# Tuning a helical minibinder against a DUF4783 protein

The target was a DUF4783 domain-containing protein from an Ignavibacteria bacterium: MIRKSFYIILSFSIWIALCEVLYPQSFNPKGQLKDQKLTGDVPRVIFNKIEEGFSLRDINKFSNNISSQTYLSLPNGITGYYSATQVFYILQDFSRIYKPVSFRFLTVNERTDNPYASGYYRYESRGVRGTAQVYISLKLFGNSWKISQITIN

The starting design was a 90-residue minibinder: DYYKRLYKELKKRVQRSYKEVKRKSKKGGGASKKLAQDFKPLLDMLDNFDDSSFNDDDDDDEEVSEEAVEQFLDLFRKRFRKYQAELAAQ

This is the structural model for those sequences.
Amino acid sequence: MIRKSFYIILSFSIWIALCEVLYPQSFNPKGQLKDQKLTGDVPRVIFNKIEEGFSLRDINKFSNNISSQTYLSLPNGITGYYSATQVFYILQDFSRIYKPVSFRFLTVNERTDNPYASGYYRYESRGVRGTAQVYISLKLFGNSWKISQITIN
Amino acid sequence: DYYKRLYKELKKRVQRSYKEVKRKSKKGGGASKKLAQDFKPLLDMLDNFDDSSFNDDDDDDEEVSEEAVEQFLDLFRKRFRKYQAELAAQ
Repeated sequence: MIRKSFYIILSFSIWIALCEVLYPQSFNPKGQLKDQKLTGDVPRVIFNKIEEGFSLRDINKFSNNISSQTYLSLPNGITGYYSATQVFYILQDFSRIYKPVSFRFLTVNERTDNPYASGYYRYESRGVRGTAQVYISLKLFGNSWKISQITIN
Repeated sequence: DYYKRLYKELKKRVQRSYKEVKRKSKKGGGASKKLAQDFKPLLDMLDNFDDSSFNDDDDDDEEVSEEAVEQFLDLFRKRFRKYQAELAAQ
């Protein structure tokens, strides 16, 4: 029987062929922060607050860490950029409908120019349990780390 | 190292595609600009994972877990399918 890794590689190859019509380029020039004092929460603390906030269904746990222009991609169909206030209410409503059973990051990278974490969001919606994958990244806004992207699939 | 090579090739192809989408968005209208803006998060996701998983400057030479690679690939594939569906609806 072919290993699971082989099927992942084949799926990736199919996606590569489909993407040949599009030609993206990375815009991530690594800029050094010069003469800046970082304020607010460090990335690890932000990710811990996110885990706590989703687990307890209390978006206030990390609402101060939401950037003014945050990218959302949620399984309820919401996709795009939203203000911090919009994100707060969108996530509050999302967690009310997709009730968290457990939320945990499996991978946390806090030592890059764009720290990120990924993991699983296990939920119950209308009495049916499901599992979604989570990816959350941070970006430096002025002197403070803020959430720049939340993708839940 | 097989996964590392595949990631680097994917990254290059996705980066080239984003450049073209961005260039077309400057010439097109608001719809083309939105598509380029929505593609940027996909590229950022790929770049961030590649840097963390295959960073040669790290003091630790830890192997990339098959489970971590599988989780990321599945996550990226699902998100990219959503983008492609939105693109097709335009």

The site lay mostly on the target's β-strands, where tyrosines Y71, Y116, Y120 and Y135 mingled with polar residues such as S73, S118, Q133 and N153. The binder met this surface with helices 2 and 3.

No assay stood behind what follows: every structure was predicted and every outcome calculated. Each candidate carried one or two swaps and was compared with the parent, the best design up to that point.

## Helix 3 and the strands beneath it

The first candidate carried E70→D in helix 3, and it ranked far lower than the starting design. E70 had made no consistent contact with the target, and aspartate kept its charge while shortening it by one carbon. Even so, the binder could no longer be placed reliably, a result the contacts did not explain.

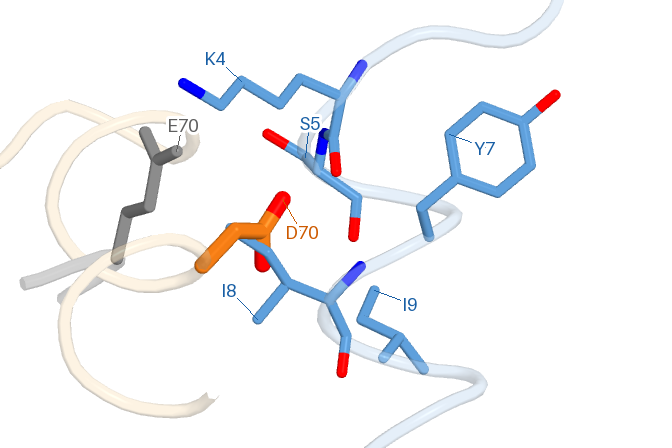
E70→D, with the old side chain in gray, the new one in orange and target residues K4, S5, Y7, I8 and I9 in blue. Only one of the repeated predictions is pictured each time, with dashes for its possible hydrogen bonds; the discussion ignores those that don't recur across predictions.

A68→E, on the same helix, greatly reduced predicted binding. The alanine had just grazed target T107, and with glutamate no trustworthy complex emerged. A long, charged side chain may have been hard to fit where a methyl group had sufficed.

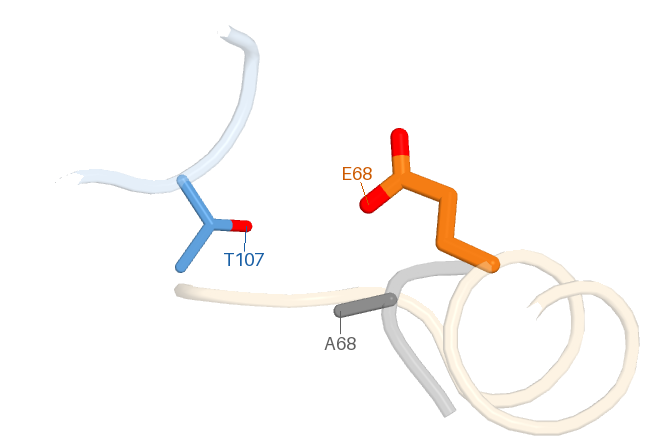
A68→E beside target T107.

Q71→L and R77→K came together in helix 3, and predicted binding improved. The glutamine had hydrogen-bonded to target S118 and the backbone of G119. Leucine gave up those bonds and nestled against target L106, S118, G119, Y120 and Q133, suggesting that this patch suited a nonpolar side chain.

Position 77 made no lasting contact before or after, so leucine was the likelier cause, though it was not tested alone. The binder also shifted, bringing its D44 into a salt bridge with target K139 and its K40 near that same positive charge. This candidate became the parent.

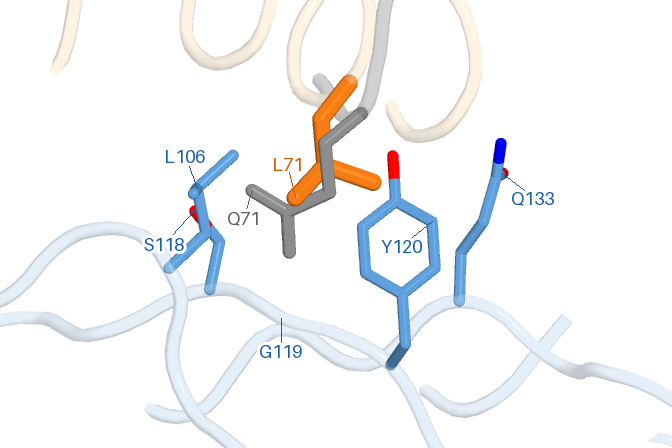
Q71→L among target L106, S118, G119, Y120 and Q133.

## Contacts along helices 2 and 3

Pairing P41→A in helix 2 with D74→N in helix 3 left predicted binding essentially unchanged. Alanine rested on target Y71 as proline had, and its backbone hydrogen-bonded to target Q149. Residue 74 remained peripheral, brushing target Q133 and now N153. As the binder shifted, its K34, M45 and R79 gained contacts, while its R79 left target Y71. The rearrangement brought no clear benefit, and neither swap was kept.

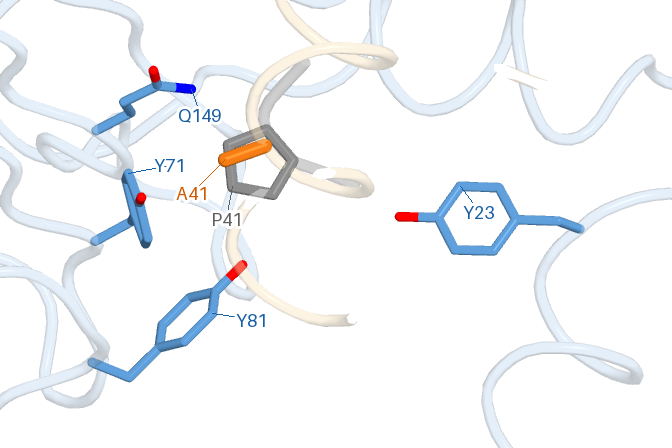
P41→A with target Y23, Y71, Y81 and Q149.

With E67→D and A68→D, neighbors in helix 3, the modelled interaction got weaker. D68 formed a hydrogen bond to target T107, but the shorter D67 lost the packing that glutamate had provided against target L106, and the binder moved. Either that loss or the added bulk and charge at 68 could have outweighed the new bond.

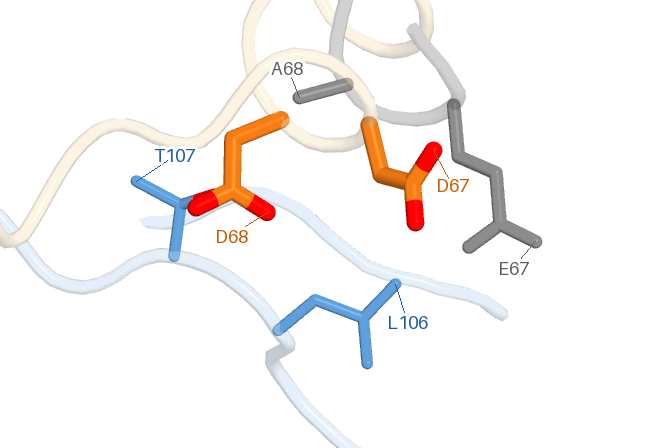
E67→D and A68→D near target L106 and T107.

The next candidate combined F54→D in helix 2 with A68→L and was strongly disfavored by the calculation. A68 had lightly touched target L106 and T107, whereas F54 had no regular partner on the target. No dependable binding mode remained. Leucine may have crowded position 68, or replacing an aromatic ring with a charge may have unsettled the binder itself.

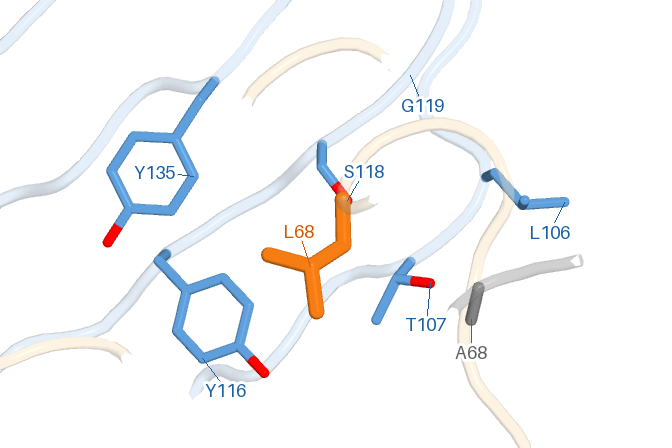
A68→L with target L106, T107, Y116, S118, G119 and Y135.

## Around target Y71 and the neighboring loop

K22→Y in helix 1, together with R79→F in helix 3, ranked far below the parent. The arginine had lain against target Y71, S73 and T151, while K22 had not engaged the target. A rigid, nonpolar ring perhaps suited that hydroxyl-rich patch poorly, but the predicted complex was too uncertain to show it.

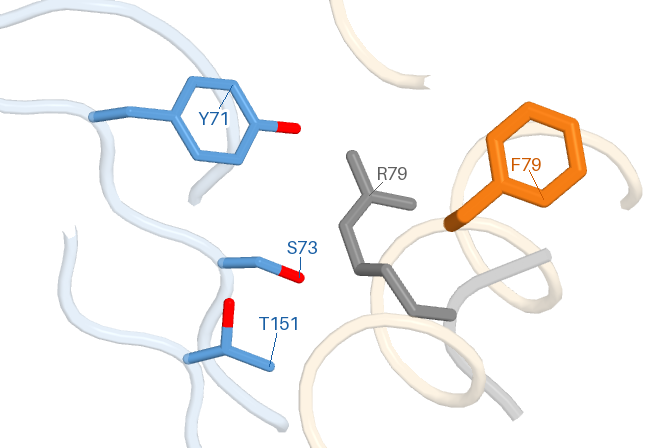
R79→F beside target Y71, S73 and T151.

When P41→E was combined with the loop swap N55→H, predicted binding fell sharply. Of the original residues, only the proline had a stable contact, against target Y71, and the candidate found no reliable placement. A carboxylate is generally a poor partner for an aromatic face, which made position 41 the more plausible culprit.

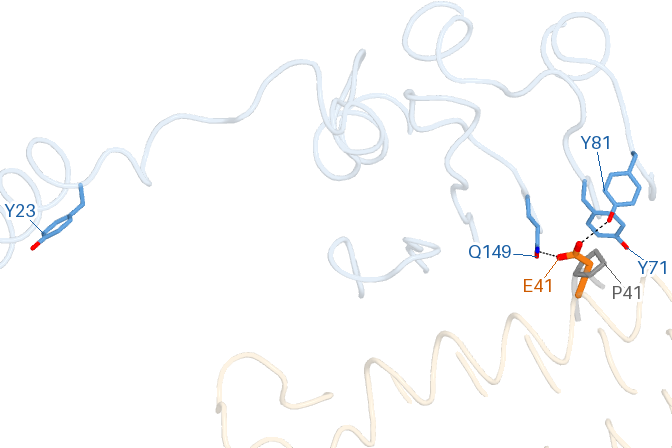
P41→E with target Y23, Y71, Y81 and Q149.

D38→T and F39→L, adjacent in helix 2, made the modelled interaction much weaker. D38 had only skimmed target Y71, and F39 had no persistent target contact, so the old interface offered little explanation for why the docking became uncertain. The phenylalanine might have supported the binder's own fold.

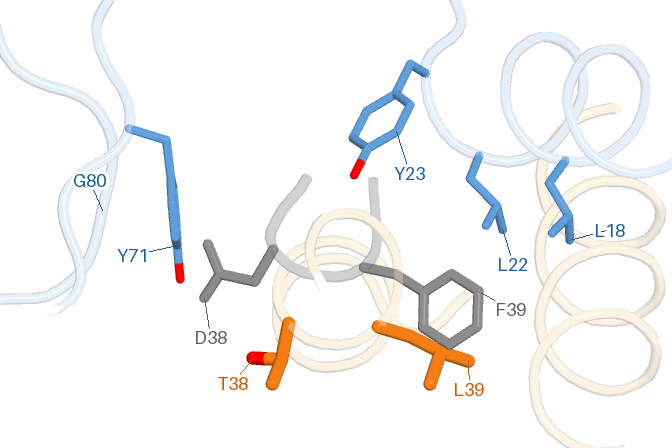
D38→T and F39→L with target L18, L22, Y23, Y71 and G80.

E86→R, near the end of helix 3, ranked about level with the parent. Glutamate had scarcely reached T79 in a target loop, whereas arginine leaned on it in a shifted pose. This edge of the interface apparently tolerated either charge, and the swap was not carried forward.

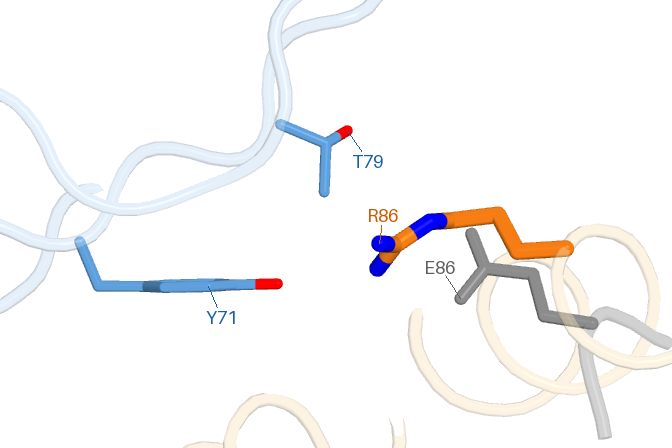
E86→R near target Y71 and T79.

## Across the tyrosine-rich sheet

The calculation heavily disfavored Y18→A in helix 1 paired with N48→M in helix 2. N48 had packed against target Y116 and hydrogen-bonded to target Y135, a bond methionine is poorly equipped to replace. Y18 had no steady role at the interface, though removing its ring could have loosened the binder's fold. With no credible complex to inspect, both explanations stayed open.

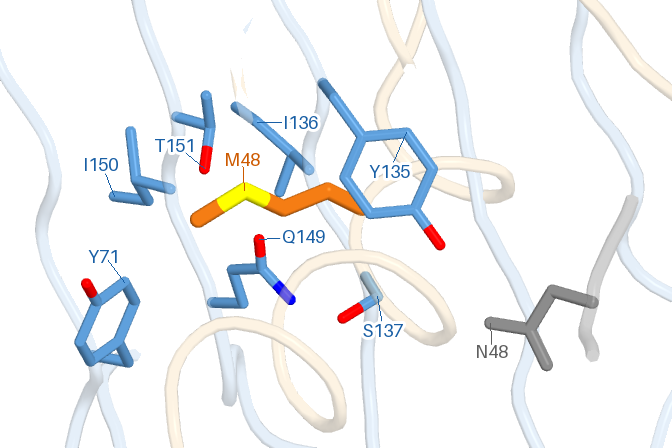
N48→M with target residues including Y71, Y135, Q149 and T151.

A candidate bearing the loop swap D57→W along with R79→Y showed greatly reduced predicted binding. D57 had held no stable contact, while R79 had sat against target Y71, S73 and T151. As with phenylalanine, the binder's position became unresolved. This hinted that aromatic rings fitted badly at 79, although each had arrived with a second swap.

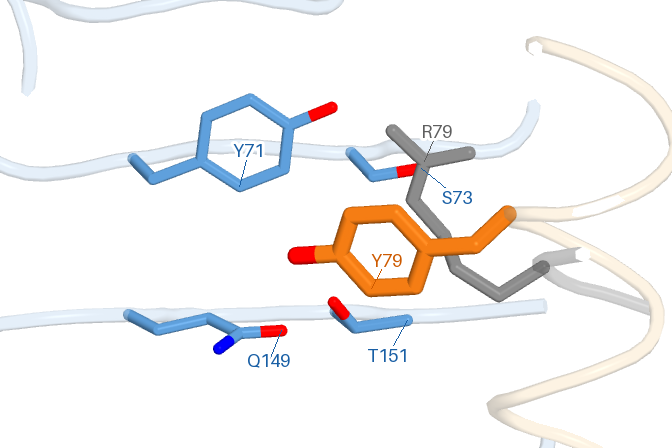
R79→Y with target Y71, S73, Q149 and T151.

L71→Y and K82→W, both in helix 3, sent the ranking far down. The leucine had fitted among target L106, S118, G119, Y120 and Q133, and the lysine had glanced off target S73, L74, I78 and T79. Either bulky ring could have kept the helix from seating, consistent with the absence of a convincing pose.

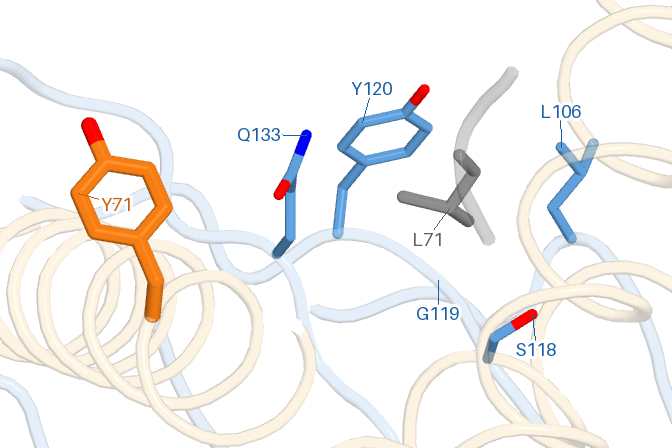
Binder L71→Y among target L106, S118, G119, Y120 and Q133.

F72→H and R79→E, also in helix 3, were favored by the calculation. Where phenylalanine had made no sustained contact, histidine packed against target T107 and Y116 and hydrogen-bonded to S118. E79 kept the contact with target T151, lost that with Y71 and accepted a hydrogen bond from S73.

Both new side chains thus offered polar partners to target serines, a plausible reason for the gain. The binder also adopted a different pose, and neither swap could be credited alone. Both passed into the new parent.

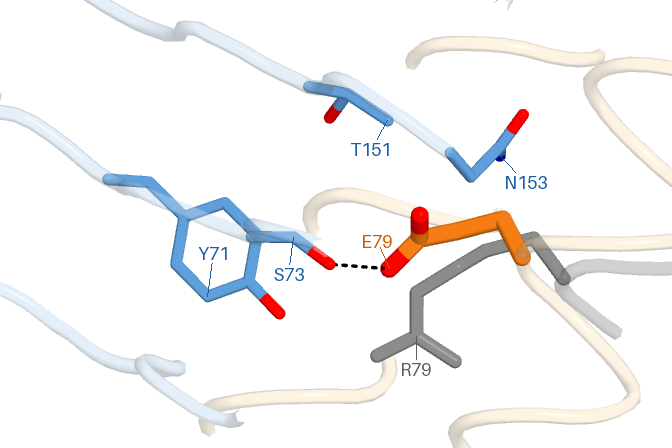
R79→E with target Y71, S73, T151 and N153.

P41→A returned, this time alone, and the modelled interaction got stronger. Alanine still lay on target Y71, but the binder shifted. Its K34 and D38 gained hydrogen bonds to target T79 and Y71, respectively, and its M45 reached target Q149. In exchange, binder F49 left target Y135 and binder H72 left target T107.

Proline distorts helices, so a small, helix-friendly replacement may have let helix 2 settle better. The swap was kept. Its earlier neutral showing had involved another parent and the companion D74→N, a reminder that a swap's value can depend on its context.

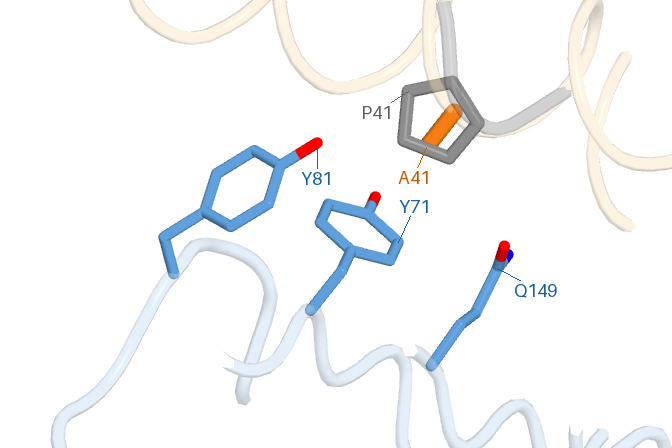
P41→A beside target Y71, Y81 and Q149.

## The patch at target Q133, V134 and Y135

L75→N with K78→Q, in helix 3, ranked far lower than the updated parent. L75 had covered target Q133, V134 and Y135, with its backbone hydrogen-bonded to target N153, against which binder K78 also rested. The candidate had no well-defined bound arrangement. Polar asparagine probably could not reproduce leucine's packing, though the change at 78 may have contributed.

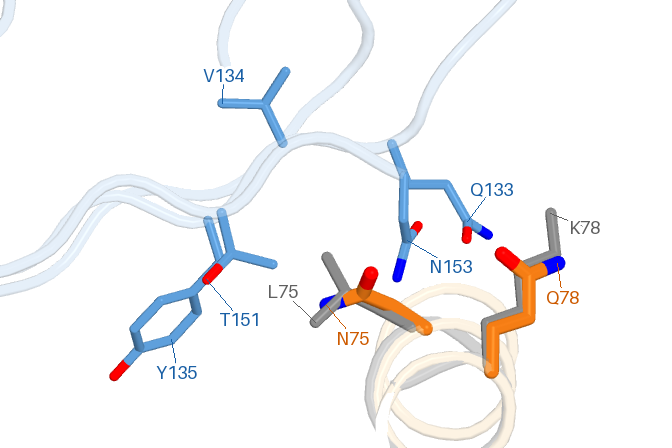
L75→N and K78→Q with target Q133, V134, Y135, T151 and N153.

Combining A68→E with L75→M cut predicted binding severely. In the parent, A68 had sat at the fringe of target L106 and T107, and L75 had lain across target Q133 to Y135. The new side chains could not be located with any confidence. Because A68→E alone had been very damaging in the starting design, this result said little about methionine.

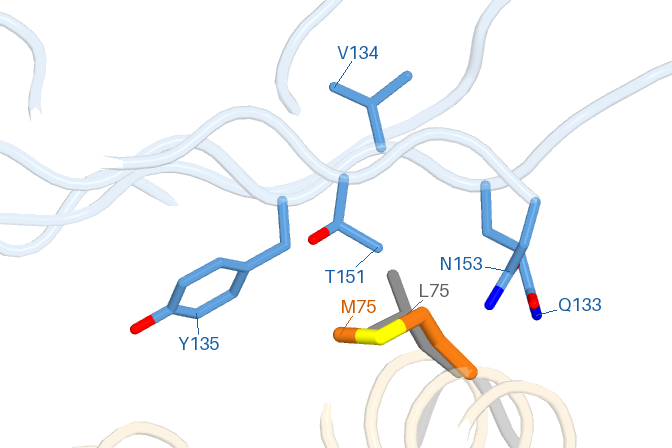
L75→M with target Q133, V134, Y135, T151 and N153.

## The whole interface

The best design carried P41→A, Q71→L, F72→H, R77→K and R79→E. It ranked far higher than the start, and its interface was predicted with confidence.

Its sequence was: DYYKRLYKELKKRVQRSYKEVKRKSKKGGGASKKLAQDFKALLDMLDNFDDSSFNDDDDDDEEVSEEAVELHLDLFKKEFRKYQAELAAQ

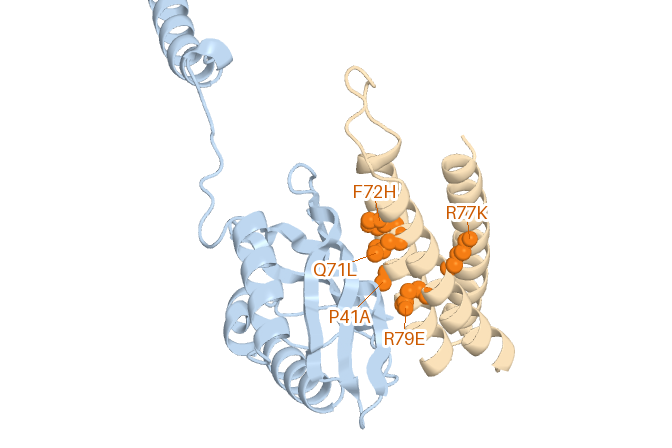
The final complex, with the target in pale blue, the binder in pale orange and side chains that differ from the start as orange spheres.

On helix 3, the predictions favored medium-sized nonpolar side chains flanked by hydrogen-bonding ones. Binder L71 lay against target L106 and Y120, and binder L75 against target Q133 to Y135. Binder H72 bonded to target S118, while binder E79, K82 and Y83 converged on target S73.

On helix 2, they favored a small alanine at 41 against target Y71. In the best model, binder M45 and F49 supplied nonpolar packing on target Y135 and Y116, and binder D38, N48 and S52 made hydrogen bonds to the target's tyrosines.

The calculation argued most directly against glutamate at 68 and aspartate at 70, each tested alone. Paired swaps also cautioned against other residues larger than alanine at 68, aromatic rings at 71, 79 or 82, glutamate at 41, methionine at 48 and a polar residue at 75. Overall, it preferred compact packing on the sheet, with polar partners for the target's serine and tyrosine hydroxyls.